# Fitting a nanobody to the helical face of a DUF6922 protein

How does a binder cover an oily surface without stranding the polar groups around it? The target, a DUF6922 domain-containing protein from Clostridia, poses this problem at a mostly helical site where aromatic and aliphatic side chains lie among glutamates and serines.

Target sequence: MKLPEDFKILFKNYNFEMLDTEKHKELIIKTVLANGNWEHIEKLFTFYSSNEIKDVFLKDFYGARELPIPTIYLWGSIFLDEKEYWEYRNMRSKMNLVEKWKQTRKIHK

Starting nanobody: QLQLVESGGGLVQAGGSMRLSCAASRNYPGIIYGWHRQAPGKQRELVAKIFITHENYADSVKGRFTISRDNTKNTVYLQMNSLKVEDTAVYYCAASILFSPEEYWGQGTQVTVSS

Predicted starting complex, target first:
Amino acid sequence: MKLPEDFKILFKNYNFEMLDTEKHKELIIKTVLANGNWEHIEKLFTFYSSNEIKDVFLKDFYGARELPIPTIYLWGSIFLDEKEYWEYRNMRSKMNLVEKWKQTRKIHK
Amino acid sequence: QLQLVESGGGLVQAGGSMRLSCAASRNYPGIIYGWHRQAPGKQRELVAKIFITHENYADSVKGRFTISRDNTKNTVYLQMNSLKVEDTAVYYCAASILFSPEEYWGQGTQVTVSS
């Protein structure tokens, strides 16, 4: 299935017309969770079940961790269990400023 | 400003069912609705929460309680099945907005489960 045109702004570096909701599920979910406004996010939950969206988030969180830190704070509060979320937040608060700067660059830059 | 008004509480026998309703005065993007409960002498605990269509439940109520949301009515529901005496508590509807420190609470509704 094709994405609606209002998503095009999120996929400027891709051939938007080639994007398919089934073939590119992980790319679409991760991009919208990271960069979407609330209207994009609400529509995302109409294309995929909340468990499908959660599973993609968790796969990134426990894997390559490509999602930005602010995205993890937001969606972690929803998708991670309470213990996992607070352990993540506590670990980040213990890193010194230099370590936090390095982590931010690896995730985004 | 957000106002939350609960309804549907009362007395029910163990094994029975009850549905709580929470009418919200308006909607906000990024809003999380939740049901909390406080039994006598205990701390308030989260029972269930919902964000868009994503539902979370306390372990003690999984499989028995269902949270749902009707966006056309700005109303959140808690369907409680297979009720136990230990479910007896004041139930509160709550709302928070992601990245906001504000929390909004209803007045609470008593649920009493008799054996």

Every structure and outcome here comes from a computational prediction of the interface, not from an assay. Numbering runs sequentially along each chain rather than by an antibody scheme, and residues are the binder's unless labelled as the target's. Each variant is made from the running best, initially the starting nanobody, and compared with it. Only swaps from an improved variant carry forward.

## The three binding loops on the helical face

Problem: P29, in the CDR1 loop, rests on target W38, which G30 only grazes, while F99 in CDR3 meets target L74. Does P29→S/G30→L/F99→Y leave binding intact?

Solution: Yes, and predicted binding improves greatly, making this the running best. The pose shifts: S29 hydrogen-bonds to target E42, and L30 covers target W38, I41 and E42. Y99 hydrogen-bonds to the backbone of target G36 and lies against target W38, I41 and L74. Burying more oily surface while pairing polar groups probably helps, though no single swap can take the credit.

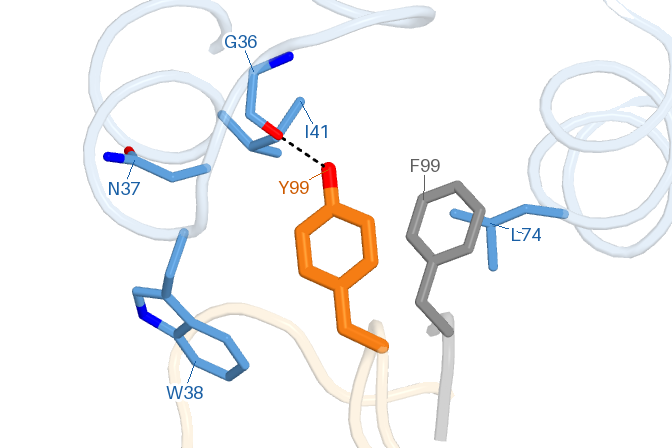
F99→Y beside target G36, W38, I41 and L74, with the old binder overlaid on the new pose, the old side chain gray, the new orange and target residues blue. Only one of the repeated predictions is pictured each time, with dashes for its possible hydrogen bonds; some don't hold up in repeat predictions, and the text doesn't count them.

Problem: In CDR2, F51 contacts target F45, W75 and I78, I52 meets target F45, and N56 skims target I78, L80 and D81. After F51→W/I52→L/N56→R, does the nanobody bind more or less avidly?

Solution: Far less avidly, the prediction suggests, and no reliable pose emerges. The larger or reshaped side chains may not fit this patch.

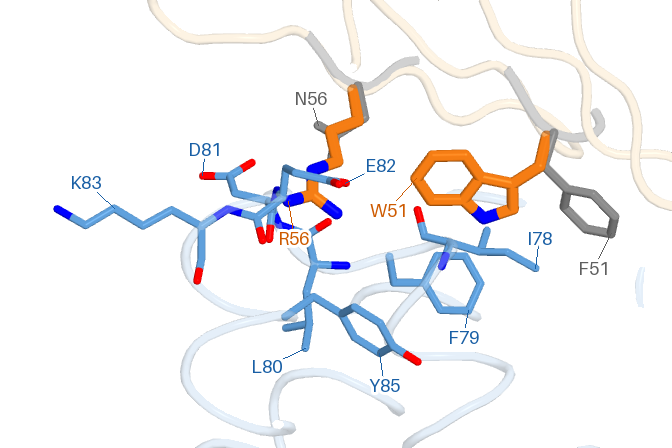
F51→W/N56→R near target I78, L80 and D81, overlaid on the earlier pose.

Problem: H54 in CDR2 touches target K54 and F79, Y99 bonds to target G36, and E102 in CDR3 has no lasting contact. True or false: H54→I/Y99→G/E102→Q would impair recognition?

Solution: False; predicted recognition stays steady. G99 only brushes target W38, but L98 moves against that ring, and I54 adds target S50 and N51. These gains may offset the missing tyrosine.

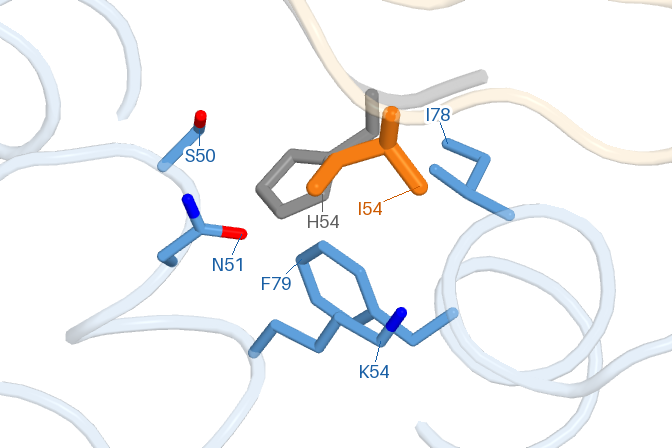
H54→I among target S50, N51, K54, I78 and F79.

Problem: In CDR3, L98 lies against target I41, L74 and W75, and Y99 against target W38, I41 and L74. Does L98→R/Y99→D raise, lower or preserve binding?

Solution: It sharply lowers predicted binding, leaving no trustworthy pose. Charged groups give up water reluctantly, and this oily patch probably offers little in return.

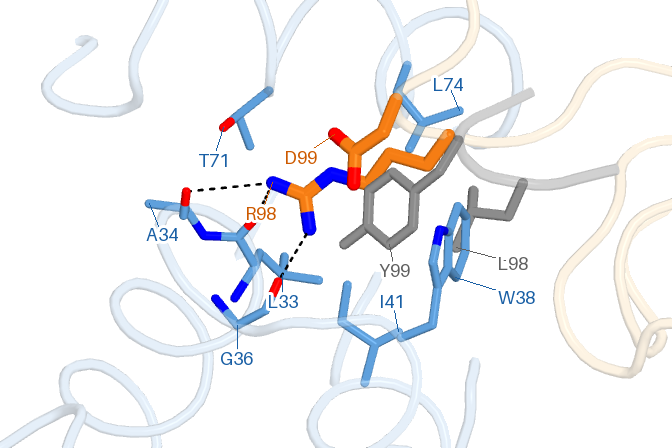
L98→R/Y99→D near target G36, W38, I41 and L74.

Problem: S29 bonds to target E42, H54 touches target K54 and F79, and Y99 bonds to target G36. Does S29→P/H54→I/Y99→G leave binding intact?

Solution: Yes, modelled binding is essentially untouched. P29 meets target E42 without a hydrogen bond, and G99 grazes target W38. I54 again adds target S50 and N51, while L98 trades target L74 for target W38 and I78, so repacking may balance the losses.

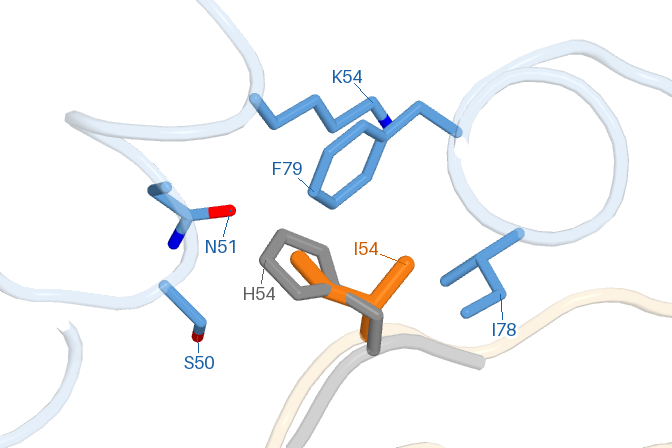
H54→I beside target S50, N51, K54, I78 and F79.

## CDR2 near target F45 and S50

Problem: T53 in CDR2 hydrogen-bonds to target S50, while S96 in CDR3 makes no stable contact. After T53→D/S96→N, is binding more or less avid?

Solution: More avid, by prediction, and both swaps join the running best. D53 keeps the bond, and N96 stays off the target. A carboxylate may accept the serine's hydrogen bond better, but the unchanged contacts cannot show which swap helps.

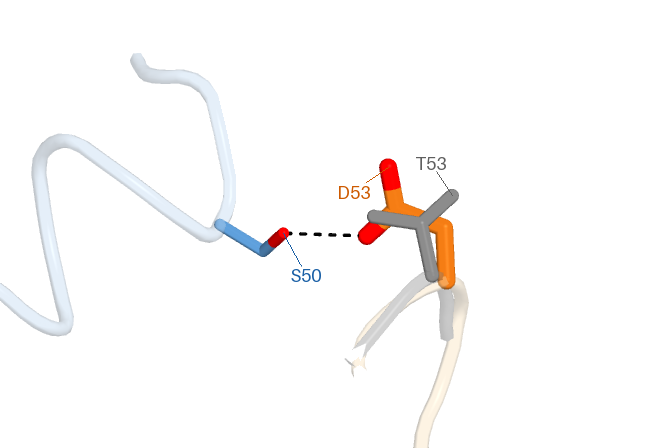
T53→D beside target S50.

Problem: S29 now bonds to target W38 and E42. H54 touches target K54, I78 and F79 and bonds to the backbone of target I78. True or false: S29→P/H54→F would impair recognition?

Solution: True, predicted recognition suffers. P29 still touches target W38 and E42, and F54 spreads onto target F45 and S50, while F51 loses target F45. Neither new side chain can hydrogen-bond, and the larger ring may crowd its neighbours.

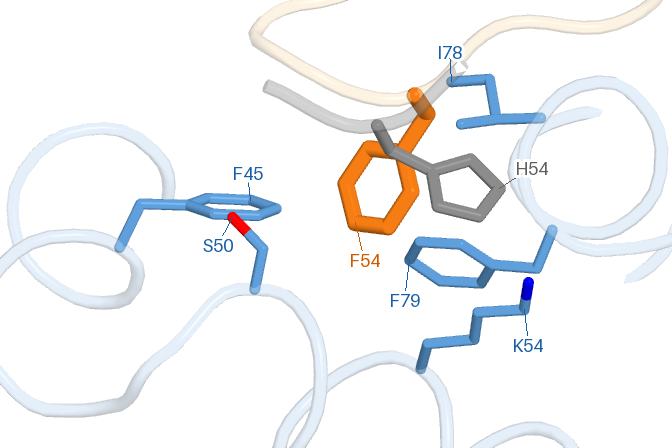
H54→F among target F45, S50, K54, I78 and F79.

Problem: I52 leans on target F45. Does I52→T raise, lower or preserve binding?

Solution: It lowers computed binding. T52 still reaches target F45, but a smaller side chain bearing a hydroxyl is probably a poorer partner for the nonpolar ring.

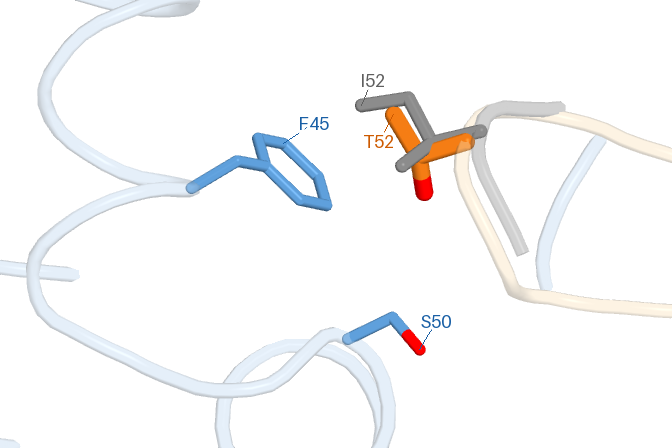
I52→T near target F45 and S50.

## The loops around target W38

Problem: I32 in CDR1 touches target I78, while Y99 bonds to target G36 and covers target W38, I41 and L74. Does I32→L/Y99→V leave binding intact?

Solution: No, it severely impairs predicted binding. L32 scarcely reaches target I78, and V99 keeps only target W38, which loses its bond to S29 and its contact with I97. Since earlier variants tolerate glycine at 99, the lost tyrosine may be only part of the cause.

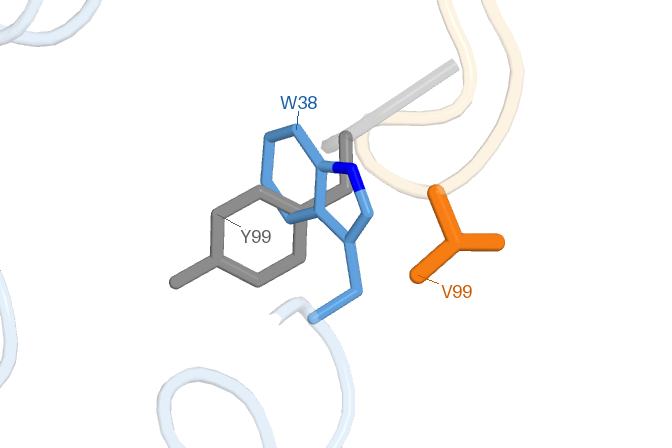
Y99→V beside target W38, with the old binder overlaid on the new pose.

Problem: S29 hydrogen-bonds to target W38 and E42, and D53 to target S50. After S29→P/D53→G, does the nanobody bind more or less avidly?

Solution: Much less avidly, as modelled. P29 merely touches target E42, G53 has no stable partner, and Y99 loses its bond to target G36. H54 picks up target S50, apparently too little to replace the hydrogen bonds lost across the loops.

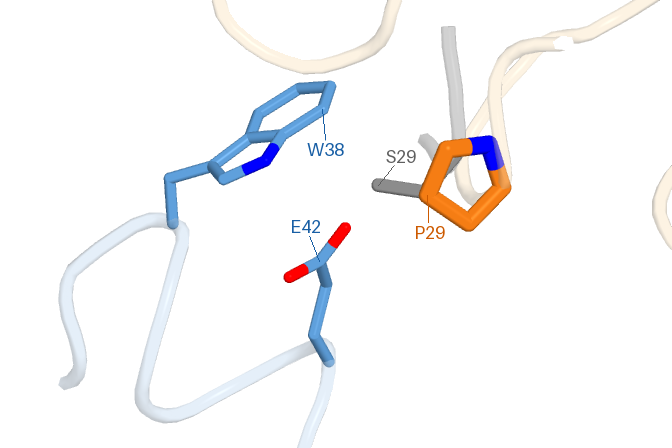
S29→P beside target W38 and E42.

Problem: I97 in CDR3 sits against target W38. True or false: I97→T would impair recognition?

Solution: True, and the predicted loss is large. T97 leaves the target, S29 loses its bond to target W38, and Y99 bonds to target E42 instead of target G36. This lone swap suggests that a nonpolar contact at 97 helps position both loops.

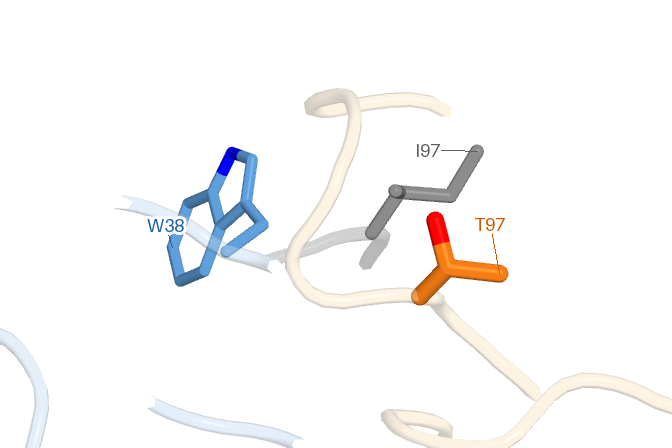
I97→T beside target W38.

Problem: S29 bonds to target W38 and E42, I32 touches target I78, and Y99 spans target G36, W38, I41 and L74. Does S29→H/I32→M/Y99→Q raise, lower or preserve binding?

Solution: It greatly lowers expected binding. H29 bonds to target E42 and touches target F45, M32 retains target I78, and Q99 keeps only target W38. L30 and I97 both slip off that tryptophan, so poorer coverage of its ring is a plausible cause.

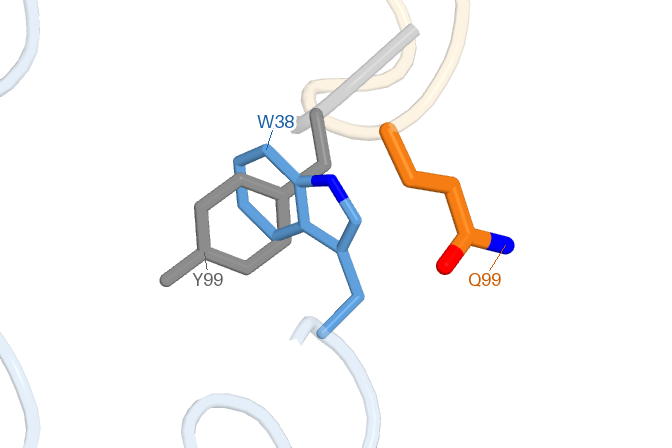
Y99→Q beside target W38, with the old binder overlaid on the new pose.

Problem: Y28 in CDR1 makes only glancing contact with target W38. Does Y28→R leave binding intact?

Solution: No, predicted binding falls steeply. R28 finds no steady partner, S29 loses its bond to target W38, I97 leaves that ring, and Y99 loses its bond to target G36. The tyrosine may support the loop's shape, or the new charge may disturb it.

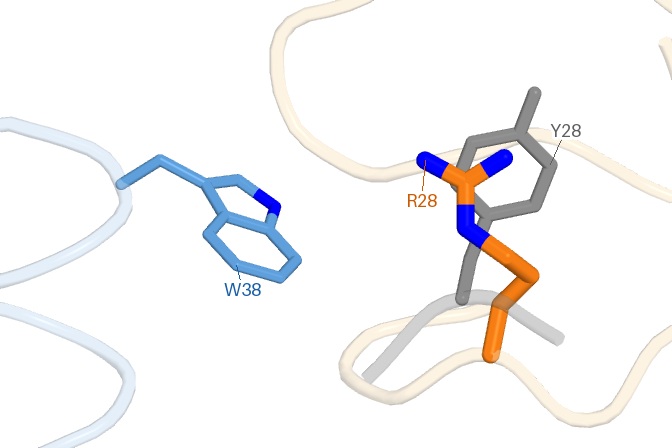
Y28→R near target W38.

Problem: Y28 brushes target W38, and D53 bonds to target S50. After Y28→M/D53→Y, is binding more or less avid?

Solution: Far less avid in the prediction, with no dependable pose to inspect. Lost loop support at 28 or excess bulk at 53 could be responsible.

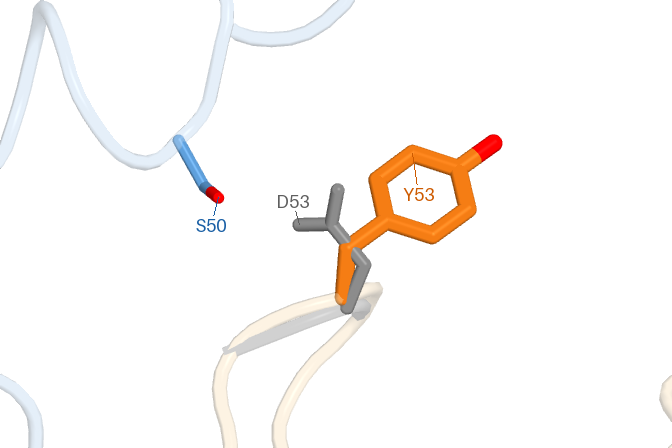
D53→Y beside target S50, overlaid on the earlier pose.

## The CDR2 turn and its neighbouring loops

Problem: H54 touches target K54, I78 and F79 and bonds to the backbone of target I78. True or false: H54→V would impair recognition?

Solution: False; predicted recognition improves, and V54 enters the running best. It gives up the hydrogen bond but nestles against target I78 and F79. K49 gains a salt bridge to target E82, and Y99 reaches target N37. A compact nonpolar side chain seems to suit this oily spot better than a polar ring.

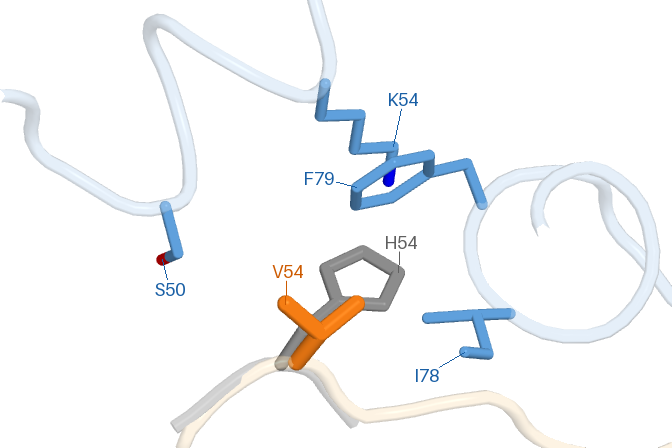
H54→V among target S50, K54, I78 and F79.

Problem: I31 in CDR1, E55 in CDR2 and S100 in CDR3 all lack stable target contacts. Does I31→V/E55→T/S100→D raise, lower or preserve binding?

Solution: It preserves predicted binding and is not carried forward. The new residues also stay clear of the target, which probably explains why even changes of charge matter little.

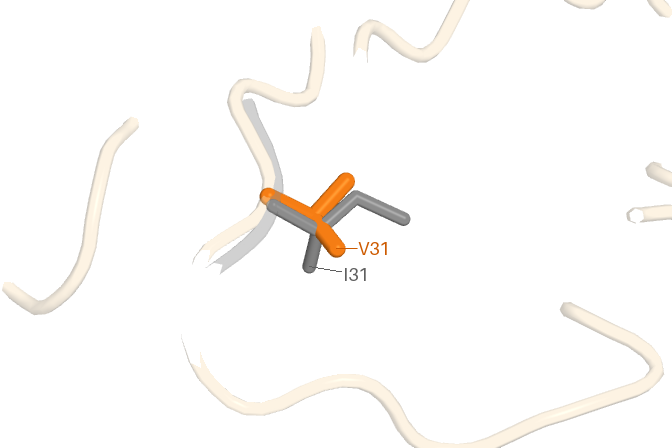
I31→V, with no target residue near enough to draw.

Problem: S29 bonds to target W38 and E42, F51 contacts target F45, W75 and I78, and D53 bonds to target S50. Does S29→R/F51→E/D53→E leave binding intact?

Solution: No, computed binding is badly impaired, and the pose is uncertain. Placing a carboxylate against the target's aromatic cluster is a likely cost, though the longer side chains at 29 and 53 may contribute.

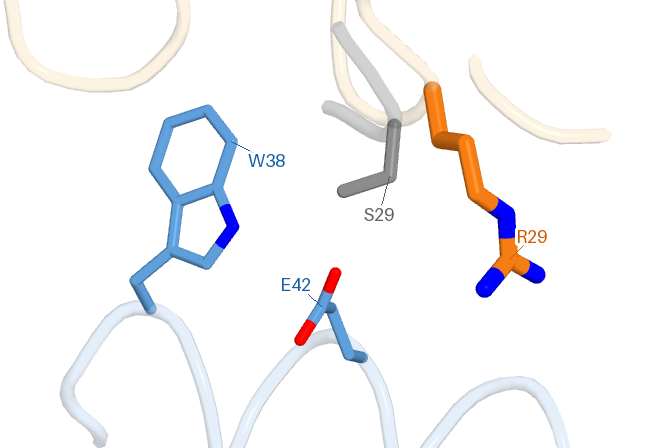
S29→R beside target W38 and E42, overlaid on the earlier pose.

Problem: L30 covers target W38, I41 and E42, and I52 meets target F45. After L30→I/I52→V, does the nanobody bind more or less avidly?

Solution: Far less avidly, according to a prediction that yields no convincing pose. Both swaps stay nonpolar, so shape probably matters: isoleucine branches closer to the backbone than leucine, and valine has less reach than isoleucine.

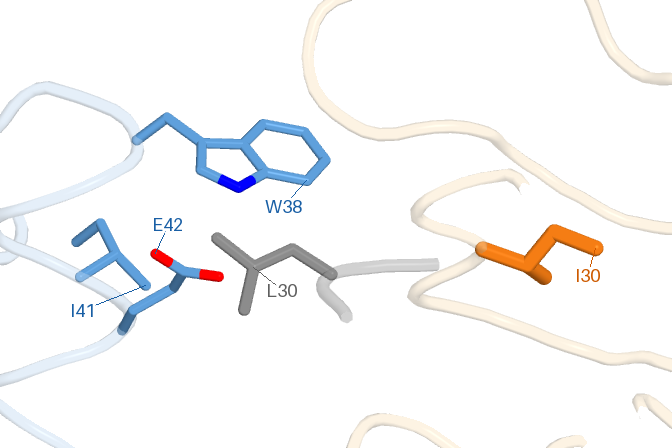
L30→I near target W38, I41 and E42, overlaid on the earlier pose.

Problem: D53 bonds to target S50, while Y99 bonds to target G36 and touches target N37, I41 and L74. True or false: D53→N/Y99→N would impair recognition?

Solution: True, predicted recognition drops sharply. N53 keeps its bond, but N99 touches only target W38. That ring loses its contact with L30 and its bond to S29, and V54 leaves target I78. Looser nonpolar packing may explain the drop, although the lost charge at 53 could also count.

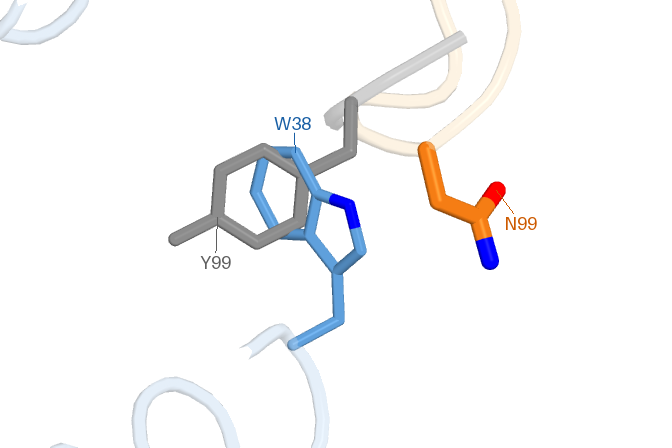
Y99→N beside target W38, with the old binder overlaid on the new pose.

## The whole interface

The best design overall carries P29→S/G30→L/T53→D/H54→V/S96→N/F99→Y. It is predicted to bind far better than the starting nanobody, with a confidently modelled interface.

Final sequence: QLQLVESGGGLVQAGGSMRLSCAASRNYSLIIYGWHRQAPGKQRELVAKIFIDVENYADSVKGRFTISRDNTKNTVYLQMNSLKVEDTAVYYCAANILYSPEEYWGQGTQVTVSS

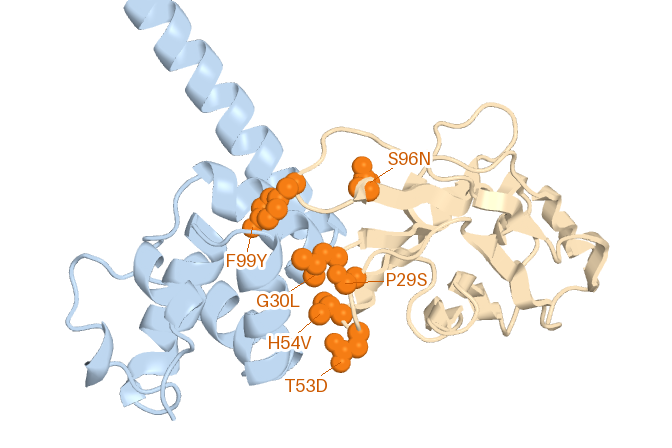
The final complex, with the target pale blue, the binder pale orange and side chains that differ from the start as orange spheres.

The predictions favor closely fitted nonpolar side chains over two neighbouring patches. L30, I97, L98 and Y99 cover the region of target W38, I41 and L74, while I32, F51, I52 and the compact V54 cover target F45, W75, I78 and F79. Tyrosine is the favored residue at 99, although glycine is tolerated in variants that also carry isoleucine at 54.

Around these patches, the predictions favor matched polar partners: a small hydroxyl at 29 for target W38 and E42, a short hydrogen-bond acceptor such as aspartate at 53 for target S50, N56 for the backbone of target I78, and K49 for target E82 and the backbone of target S77.

They disfavor polar replacements at 52 and 97, and variants that put charges at 51, 98 or 99. They also argue for keeping Y28, despite its slight contact, and against assuming that similar aliphatic side chains are interchangeable at 30 and 52. Positions 31, 55 and 100 appear to leave more room for change.